The binder covered a largely hydrophobic, helical surface on the B12-binding N-terminal domain of Escherichia coli methionine synthase. Methionine, valine and leucine side chains made up much of this surface, with a few charged residues alongside. The binder was an antibody Fv, and its mutants formed a ranked series, each compared with the current lead. All structures and binding effects described here were computed, and none was measured.

Target sequence: QQAEWRSWEVNKRLEYSLVKGITEFIEQDTEEARQQATRPIEVIEGPLMDGMNVVGDLFGEGKMFLPQVVKSARVMKQAVAYLEPFIEASKEQGK

Starting Fv: VH: QVQLVQSGAEVKKPGASVKVSCKAFGYIFIISDIHWVRQAPGQGLEWVGWIFIVVGITNYAQKFQGRVTMTRDTSISTAYMELSRLRSDDTAVYYCARERLRHSALDIWGQGTMVTVSS VL: DIQMTQSPSSVSASVGDRVTIACRASESIGTDLNWYQQRPGKAPQLLIYAASNLHSGVPSRFSGSGSGTDFTLTINSLQPEDFATYYCQQDYSLRSTFGGGTKLEIK

Here is the predicted structure of the unmutated complex.
């Protein structure tokens, strides 16, 4: 049922979850992306922003509507909330 | 510290426009939603609308459709609300507020901007 | 749009009293109900989110309950600093709305 997209590279799975408004795997996938990144902020600046730009494009093209955009926003915010402790820890280590 | 700092008070004549700014400090601005809420003197809170910062998508209360525009400039972490064709009953304090990352409550509020519309 | 009705519009109480403020939605909003406190001359401050969750830094004498259409904010052991106006807000729909407010006056 969900098998095909779950086998994609993590950045593509994050984009799919953002576009489709899927929360089930967002923290798991965000952690995988964080482990591949040098700094936790890079997950936001890279794949999460890329996914939200796709949402913005679909909205501008009339292929997504406001209710779906709000769901996508909630998915992104859940991913960012997951990352916040790691972002704060990264700042402390900078001394 | 996390805060929202708004532009100063405005006095306008009926028919004019006003643009209020809301600058964010201490958090990652682009990943947030900003809401605008107003309060006429002695009255309750009234939701004006919302902007999703990352993509600039907006949603407005029905009574403000066609008169309000919400924008942002992510390079200076600032949101804007412009209200046109002002009337005396638009006299109010206008607040910006940040939506929480988890659950959509408004956890950080600006200090408010008084907009007075008088002839 | 979803209308939010608060009652009472004002209430007088003494320090130490228990005060309950009601908020009713015109249609079911699940638990998507937030409470705010506004002291005179100040911006509103978040008290309760998602009907019953206490926002960080809010004293434990505040609590929220309810789901669907009927919600309450309770202040146990009222303190002098609780003199303020209280607002509920639904964020269930795309267009959020606030209740009319309840002014709490300390005797």
């Amino acid at each position: 049922q969900q098998a095909e997209w779950r086998s994609w590279e993590v950045n593509k799975r994050l984009e799919y979850s953002l576009v489709k408004g899927i929360t089930e795997f967002i923290e798991q996938d965000t952690e995988e992306a964080r482990q591949q990144a040098t700094r936790p902020i890079e997950v936001i600046e890279g794949p999460l922003m890329d996914g939200m730009n796709v949402v913005g494009d679909l909205f501008g093209e009339g292929k997504m509507f406001l209710p779906q955009v709000v769901k996508s926003a909630r998915v992104m915010k859940q991913a960012v909330a997951y990352l916040e402790p790691f972002i704060e820890a990264s700042k402390e280590q900078g001394k | 510290q996390v805060q929202l700092v708004q532009s100063g008070a405005e006095v306008k004549k009926p028919g004019a426009s006003v643009k209020v700014s809301c600058k964010a400090f201490g958090y990652i601005f682009i990943i947030s939603d900003i809401h605008w809420v107003r309060q006429a003197p002695g009255q309750g809170l009234e939701w004006v609308g919302w902007i999703f910062i990352v993509v600039g998508i907006t949603n407005y209360a029905q009574k403000f459709q066609g008169r309000v525009t919400m924008t942002r400039d992510t390079s200076i972490s600032t949101a804007y609300m412009e209200l046109s064709r002002l009337r005396s009953d638009d006299t109010a304090v206008y607040y910006c507020a940040r939506e929480r990352l988890r659950h959509s409550a408004l956890d950080i509020w600006g200090q408010g901007t008084m907009v007075t519309v008088s002839s | 749009d979803i209308q939010m009705t608060q009652s009472p519009s004002s209430v007088s109480a003494s320090v130490g009293d228990r005060v309950t403020i009601a908020c009713r939605a015109s249609e079911s909003i699940g638990t998507d109900l937030n409470w705010y406190q506004q002291r005179p001359g100040k911006a509103p401050q978040l008290l309760i989110y998602a009907a019953s969750n206490l926002h960080s830094g809010v004293p434990s004498r505040f609590s929220g309950s309810g789901s669907g259409t009927d919600f309450t904010l309770t202040i146990n052991s009222l303190q002098p600093e609780d003199f303020a106006t209280y607002y509920c807000q639904q964020d269930y729909s795309l267009r959020s709305t606030f209740g009319g407010g309840t002014k709490l006056e300390i005797k």

Residues are numbered sequentially along each chain, not by an antibody scheme. In the starting model, CDR-H2 lay across target Met49, Met52, Phe59 and Leu66, while CDR-H1 reached target Met49, Met76 and Val80. Heavy Asp33 and Glu99 formed salt bridges with target Lys77, and heavy Leu101 rested against the same helix. The light chain contributed through Leu94.

## Light L94W

The light L94W mutant was predicted to bind about as well as the starting design, which remained the current lead. In CDR-L3, tryptophan covered target Leu66, Pro67 and Val70, just as leucine had. Some heavy-chain contacts appeared and others vanished, but the larger ring found no new partner of its own.

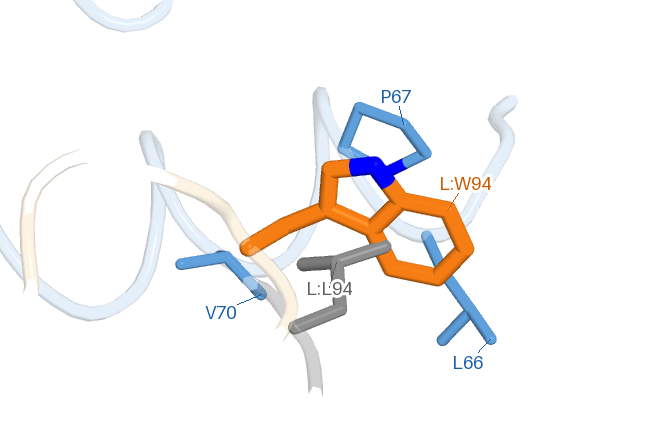
Light L94W beside target Leu66, Pro67 and Val70, with the old side chain in gray, the new one in orange and target residues in blue. Here and below, any dashes link polar atoms that lie close in one sampled model; the description keeps to bonds found in a majority of the models.

## Heavy I31T/V55L

Heavy I31T/V55L came out ahead in the prediction and became the current lead. In CDR-H1, Thr31 kept the contact with target Val80 but gave up target Met76. In CDR-H2, Leu55 retained target Met52 and Gly56 and also reached the target's own Val55, while heavy Phe52 picked up target Val69. A longer hydrophobic side chain plausibly suited that nonpolar stretch of helix, though this mutant alone could not separate the two swaps.

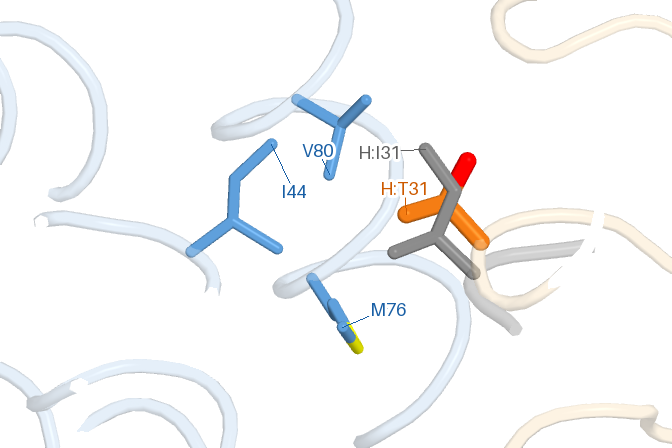
Heavy I31T with target Ile44, Met76 and Val80.

## Heavy S104G

The heavy S104G swap left predicted binding essentially unchanged and was not kept. Neither serine nor glycine at this CDR-H3 position made a lasting contact with the target, so removing the side chain probably cost the interface little.

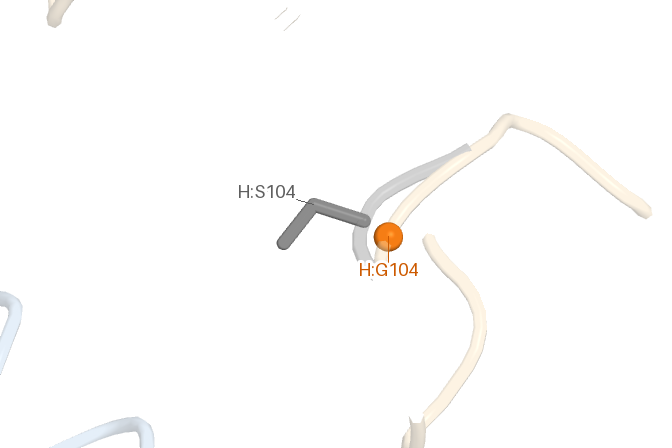
Heavy S104G, with no target residue near enough to be drawn.

## Heavy W50T

Heavy W50T was expected to hurt binding, and the current lead stood. The tryptophan in CDR-H2 had lain against target Leu66 and Val70, whereas threonine made no consistent contact. Heavy Ile30 also lost target Met49, and heavy Val54 lost target Met52 and Met76. A new hydrogen bond from heavy Ser104 to target Arg74 apparently did not offset this wider loosening of the hydrophobic packing.

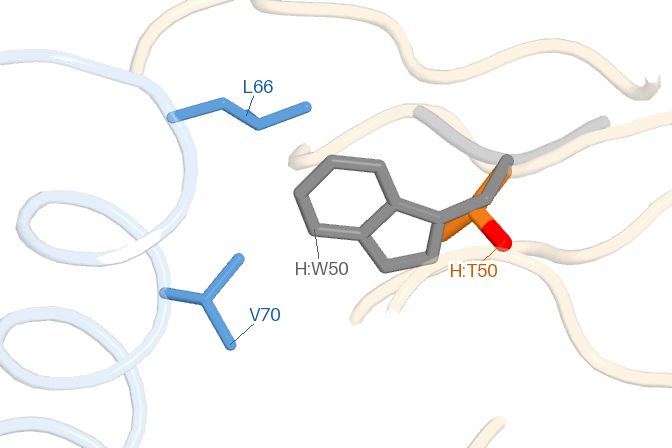
Heavy W50T with target Leu66 and Val70.

## Heavy T31V/I53T

With heavy T31V/I53T, the prediction was about level with the current lead, and neither swap was carried forward. Valine, close to threonine in shape, made the same contact with target Val80, suggesting that the hydroxyl mattered little. Heavy position 53 had no stable target partner as either isoleucine or threonine.

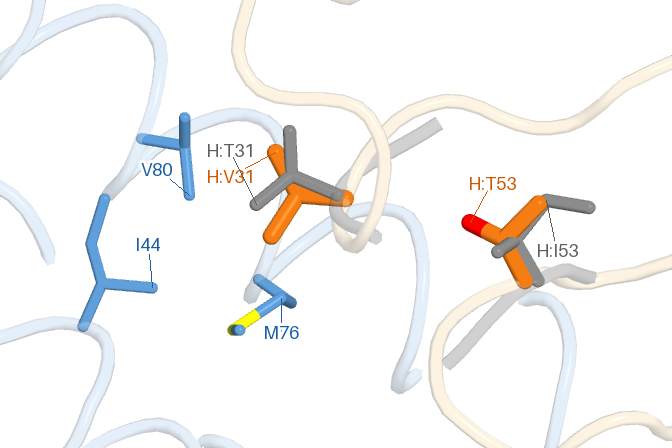
Heavy T31V/I53T with target Ile44, Met76 and Val80.

## Heavy T31I

Restoring the starting residue with heavy T31I made little difference to predicted binding, so Thr31 stayed. Isoleucine regained target Met76 alongside Val80, while heavy Val54 lost that methionine and heavy Arg102 lost its salt bridge to target Glu27. Since this mutant differed from the start only by heavy V55L, the leucine most likely accounted for the earlier gain.

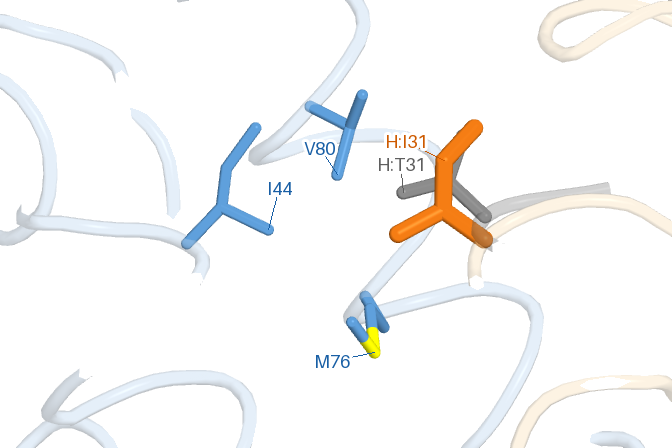
Heavy T31I with target Ile44, Met76 and Val80.

## Heavy W50V/N59F

Heavy W50V/N59F came out far behind in the prediction and was dropped. In the current lead, both CDR-H2 residues touched target Leu66, and heavy Trp50 also met target Val70. The mutant could not be placed reliably on the target, so there were no new contacts to interpret. Shrinking one side chain while enlarging the other may have spoiled the fit around target Leu66, but neither swap could be singled out.

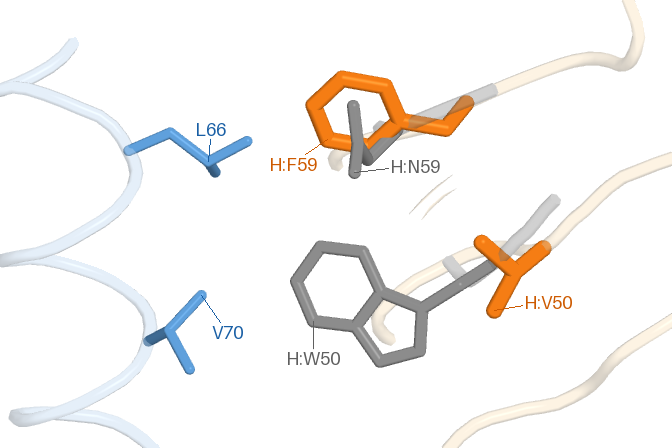
Heavy W50V/N59F with target Leu66 and Val70.

## Heavy S32R/R100A

The heavy S32R/R100A mutant was predicted to bind slightly better and took over as the current lead. Heavy Ser32 had lacked a regular partner, whereas arginine reached target Glu84 and formed a salt bridge. Heavy position 100 only grazed target Lys77 before and after, and heavy Ile30 lost target Met49. Either the new charge pair or the removal of a positive charge near the lysine could have helped.

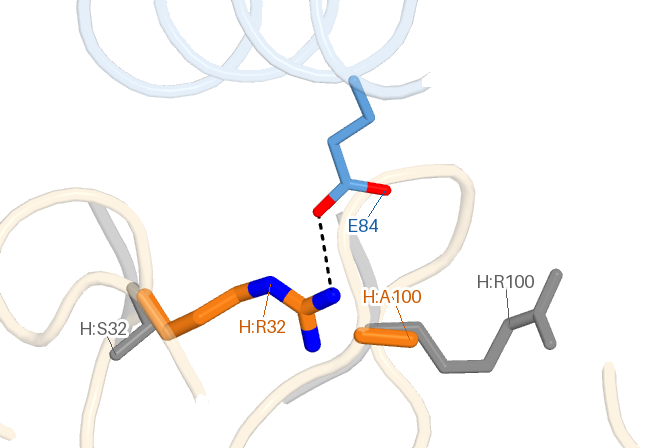
Heavy S32R/R100A with target Glu84.

## Heavy L101F/light L94W

Combining heavy L101F with light L94W was expected to hurt binding greatly, and the pair was set aside. Heavy Phe101 still met target Val80, Ala81 and Glu84 but lost the leucine's contact with target Lys77. The salt bridges from heavy Arg32 to target Glu84 and from heavy Asp33 to target Lys77 also disappeared, despite new CDR-H3 contacts with that lysine.

Light Trp94 kept the partners of the leucine it replaced. Because that swap alone had been neutral in the starting design, the bulky phenylalanine was the likelier cause, although a joint effect remained possible.

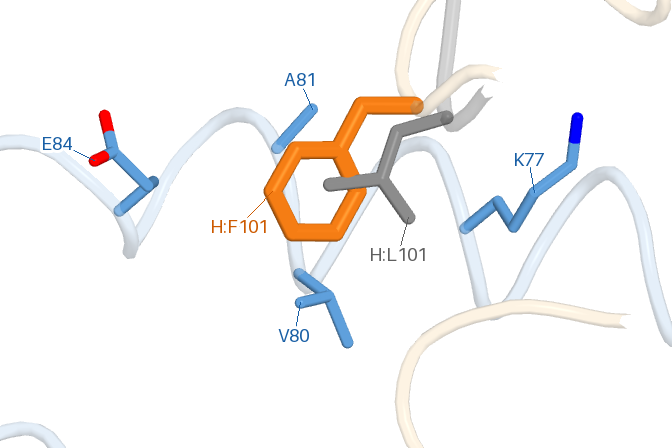
Heavy L101F with target Lys77, Val80, Ala81 and Glu84.

## Heavy R102K

Predicted binding held roughly steady with heavy R102K, which was not adopted. Lysine preserved both the positive charge and the contact with target Ala81, consistent with a conservative exchange. Heavy Trp50 and light Leu94 lost some packing around target Val70 without an evident penalty.

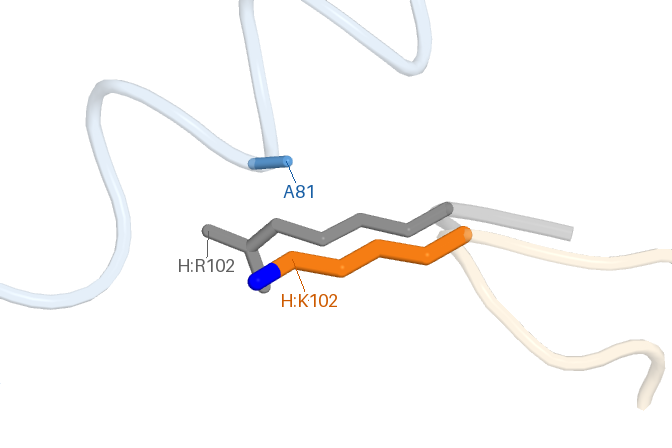
Heavy R102K with target Ala81.

## Heavy V54W/L55E

Heavy V54W/L55E was predicted to bind worse than the current lead and went no further. Heavy Trp54 kept target Met49 and Met52, lost target Met76, and gained packing and a hydrogen bond with target Asn53. Heavy Glu55 merely brushed target Met52, Asn53, Val55 and Gly56, a stretch where leucine had packed. Placing a carboxylate on this mostly nonpolar patch was a plausible cost, but the bulk of the tryptophan may also have contributed.

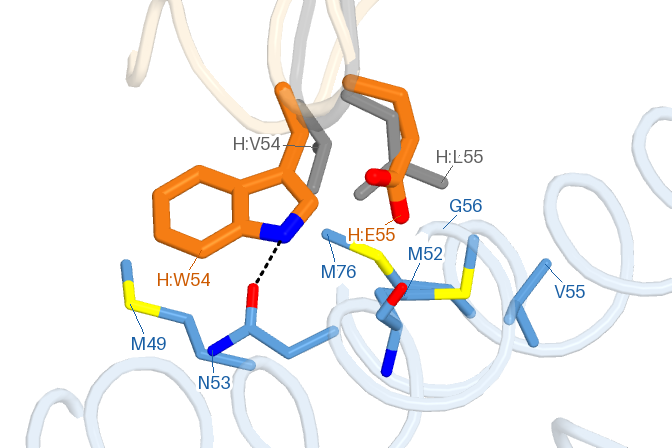
Heavy V54W/L55E with target Met49, Met52, Asn53, Val55, Gly56 and Met76.

## Heavy V54P/I57V

The prediction put heavy V54P/I57V on a par with the current lead, which was retained. Heavy Pro54 held target Met49 and Met76 but not Met52, and heavy Val57 still reached target Phe59 and Val69. Heavy Ile30 gained target Ile44 and Met49. Both replacements were compact and nonpolar, which may explain why the pair was tolerated.

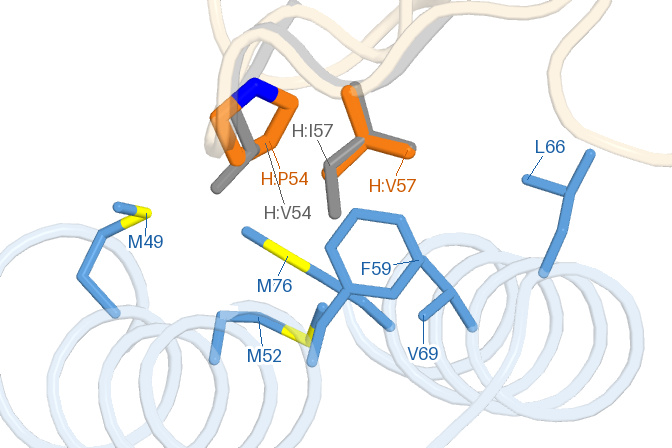
Heavy V54P/I57V with target Met49, Met52, Phe59, Leu66, Val69 and Met76.

## Heavy I57N/L101A

Heavy I57N/L101A fell far behind in the prediction and was discarded. Heavy Ile57 had rested on target Phe59 and Val69, and heavy Leu101 on target Lys77, Val80, Ala81 and Glu84. No trustworthy arrangement of the mutant complex emerged. A polar amide at one site and a much shorter side chain at the other probably weakened separate hydrophobic anchors, with the share of each unknown.

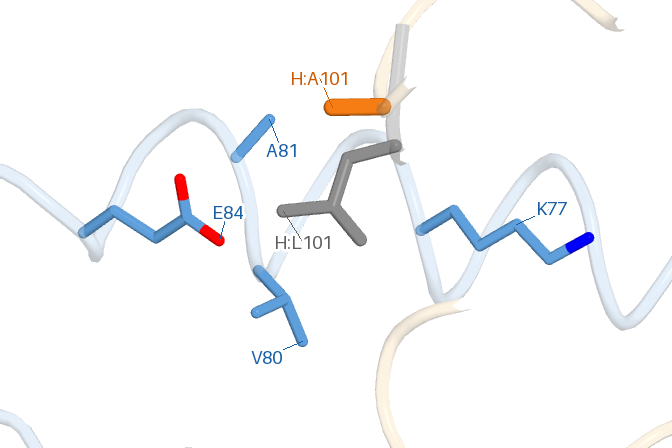
Heavy L101A with target Lys77, Val80, Ala81 and Glu84.

## Heavy V54A

The heavy V54A swap was expected to help slightly, and this mutant became the current lead. Alanine touched only target Met49, where valine had also touched target Met52 and Met76. Heavy Ile30 regained target Met49, while heavy Phe52 lost target Val69. The contacts did not readily explain the gain, though a smaller residue may have let the neighboring loops settle more comfortably.

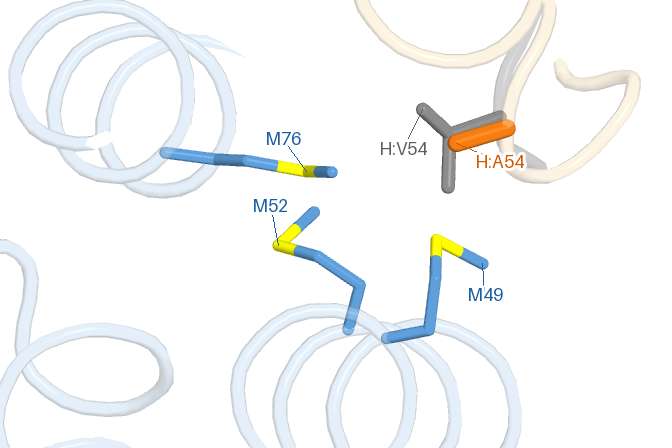
Heavy V54A with target Met49, Met52 and Met76.

## Heavy I28F/I57W

Much worse binding was predicted for heavy I28F/I57W, so both isoleucines stayed. Heavy Ile28 in CDR-H1 had contacted target Ile41 and Ile87, and heavy Ile57 had contacted target Phe59 and Val69. The mutant's position on the target was too uncertain for its contacts to be read. Both replacements were hydrophobic, suggesting a problem of size or shape at one or both sites.

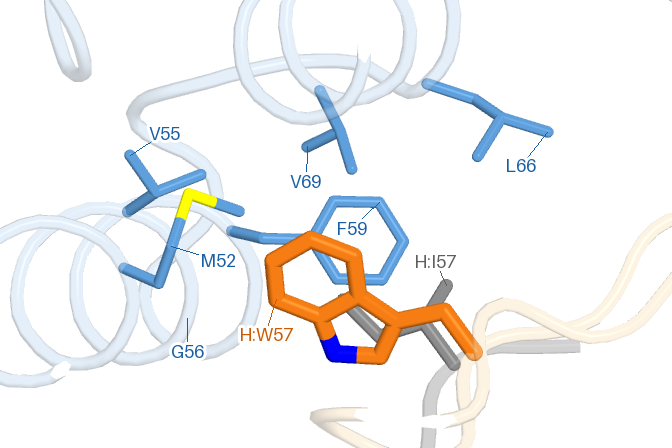
Heavy I57W with target Met52, Val55, Gly56, Phe59, Leu66 and Val69.

## Heavy I30V

Heavy I30V came out about even in the prediction and was not carried forward. Valine still reached target Met49, so the extra carbon of isoleucine seemed dispensable. Changes elsewhere, including loss of the salt bridge between heavy Arg32 and target Glu84, had no clear net effect.

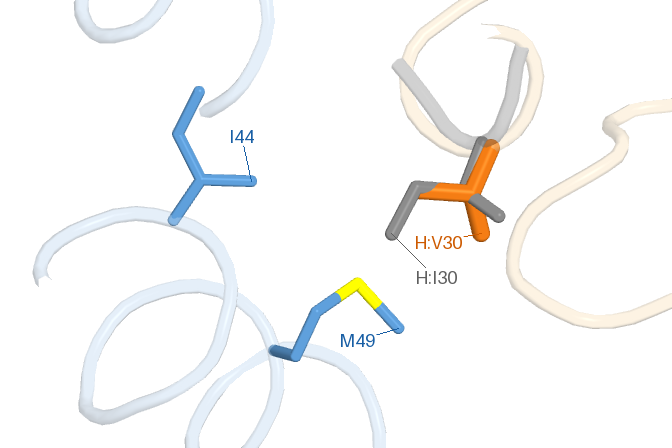
Heavy I30V with target Ile44 and Met49.

## Heavy W50Q

The heavy W50Q mutant was predicted to bind much like the current lead, which kept its tryptophan. Glutamine gave up target Leu66 and Val70 and found no steady partner. However, heavy Phe52 traded target Met52 for Val69 and Val70, and target Lys77 gained a backbone hydrogen bond from heavy Ala100 while losing its salt bridge with heavy Asp33. This rearrangement may have compensated for the missing ring. Loss of the tryptophan's own contacts was therefore unlikely to be the whole reason that threonine had fared worse.

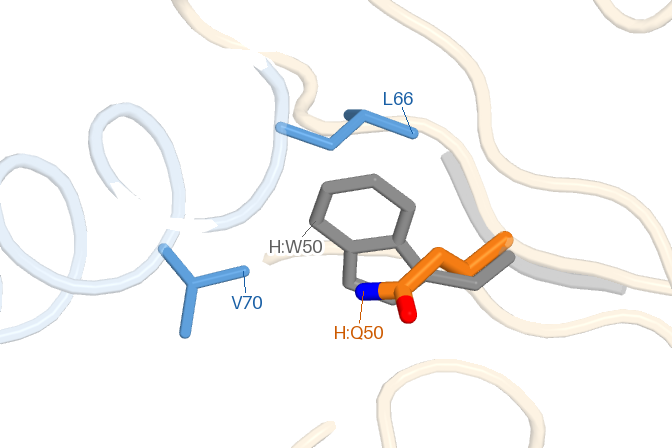
Heavy W50Q with target Leu66 and Val70.

## Heavy D33I

Heavy D33I came out slightly ahead in the prediction and was adopted as the current lead. The swap removed a salt bridge to target Lys77, and isoleucine made only glancing contact with target Ala73. The bridge from heavy Arg32 to target Glu84 also went. In exchange, the backbones of heavy Ala100 and His103 formed hydrogen bonds with target Lys77, which remained paired with heavy Glu99. CDR-H3 may thus have satisfied the lysine well enough to make the aspartate unnecessary.

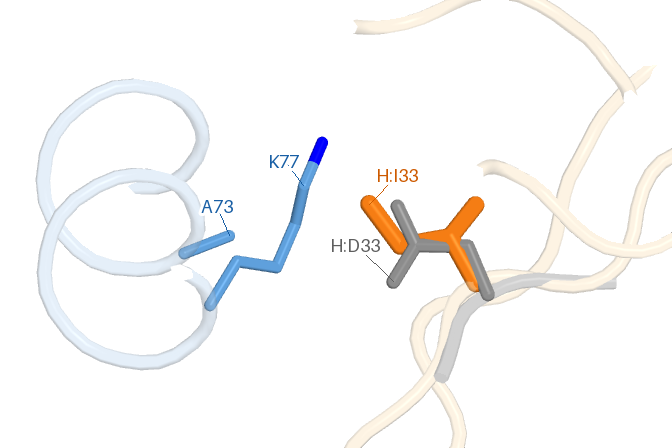
Heavy D33I with target Ala73 and Lys77.

## Heavy L101K

Heavy L101K was predicted to bind worse and was not kept. Lysine formed a salt bridge with target Glu84 but gave up the leucine's packing along target Lys77, Val80, Ala81 and Glu84. Heavy Ile28 also left target Ile41 and Ile87, and heavy Thr31 left target Ile44. A charge pair, which must compete with water, was apparently a poor trade for close nonpolar contact here.

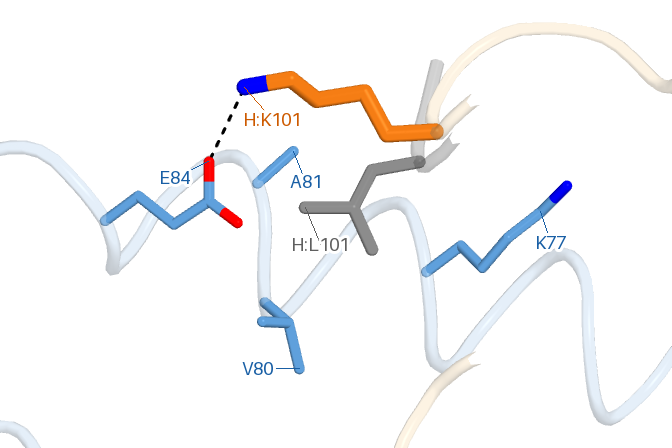
Heavy L101K with target Lys77, Val80, Ala81 and Glu84.

## The best design and what the target favored

The best design of the series carried heavy I31T/S32R/D33I/V54A/V55L/R100A with an unchanged light chain. It was predicted to bind far better than the start, and its interface was modelled with confidence.

Final Fv: VH: QVQLVQSGAEVKKPGASVKVSCKAFGYIFITRIIHWVRQAPGQGLEWVGWIFIALGITNYAQKFQGRVTMTRDTSISTAYMELSRLRSDDTAVYYCAREALRHSALDIWGQGTMVTVSS VL: DIQMTQSPSSVSASVGDRVTIACRASESIGTDLNWYQQRPGKAPQLLIYAASNLHSGVPSRFSGSGSGTDFTLTINSLQPEDFATYYCQQDYSLRSTFGGGTKLEIK

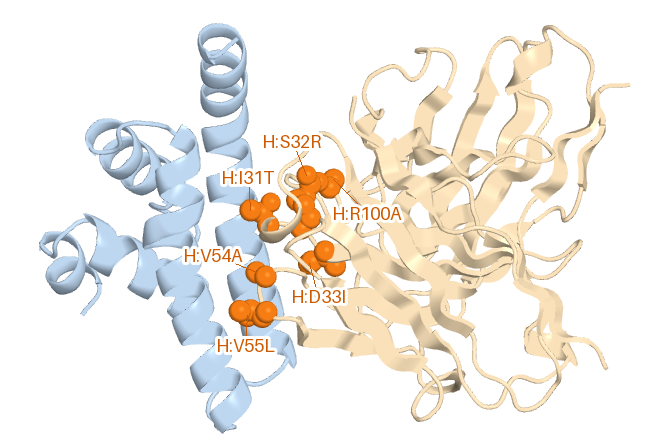
The whole final complex, with the target in pale blue, the binder in pale orange and side chains that differ from the start as orange spheres.

The predictions favored medium-sized aliphatic side chains spread across the target's helices. The clearest cases were heavy Leu55, against target Met52, Val55 and Gly56, and heavy Leu101, along the helix from target Lys77 to Glu84. Heavy Ile57 on target Phe59 and Val69, and heavy Ile28 on target Ile41 and Ile87, fitted the same pattern, although both were changed only in paired swaps.

Aromatic packing came from heavy Phe52, which was never varied, and heavy Trp50, where glutamine was tolerated but threonine was not. A small residue suited heavy position 54. Target Lys77 was best served by heavy Glu99 and the CDR-H3 backbone, with no need for an acid at heavy position 33. Heavy positions 30, 31, 53, 102 and 104 and light position 94 appeared more permissive.

The predictions argued against lysine at heavy position 101, even with the salt bridge it brought. On the weaker evidence of paired swaps, they also disfavored phenylalanine or alanine there, glutamate at heavy 55, asparagine at heavy 57, valine at heavy 50, and large aromatic rings at heavy 28, 54, 57 or 59. Overall, they favored nonpolar side chains sized to each patch over added bulk or charge at the hydrophobic contacts.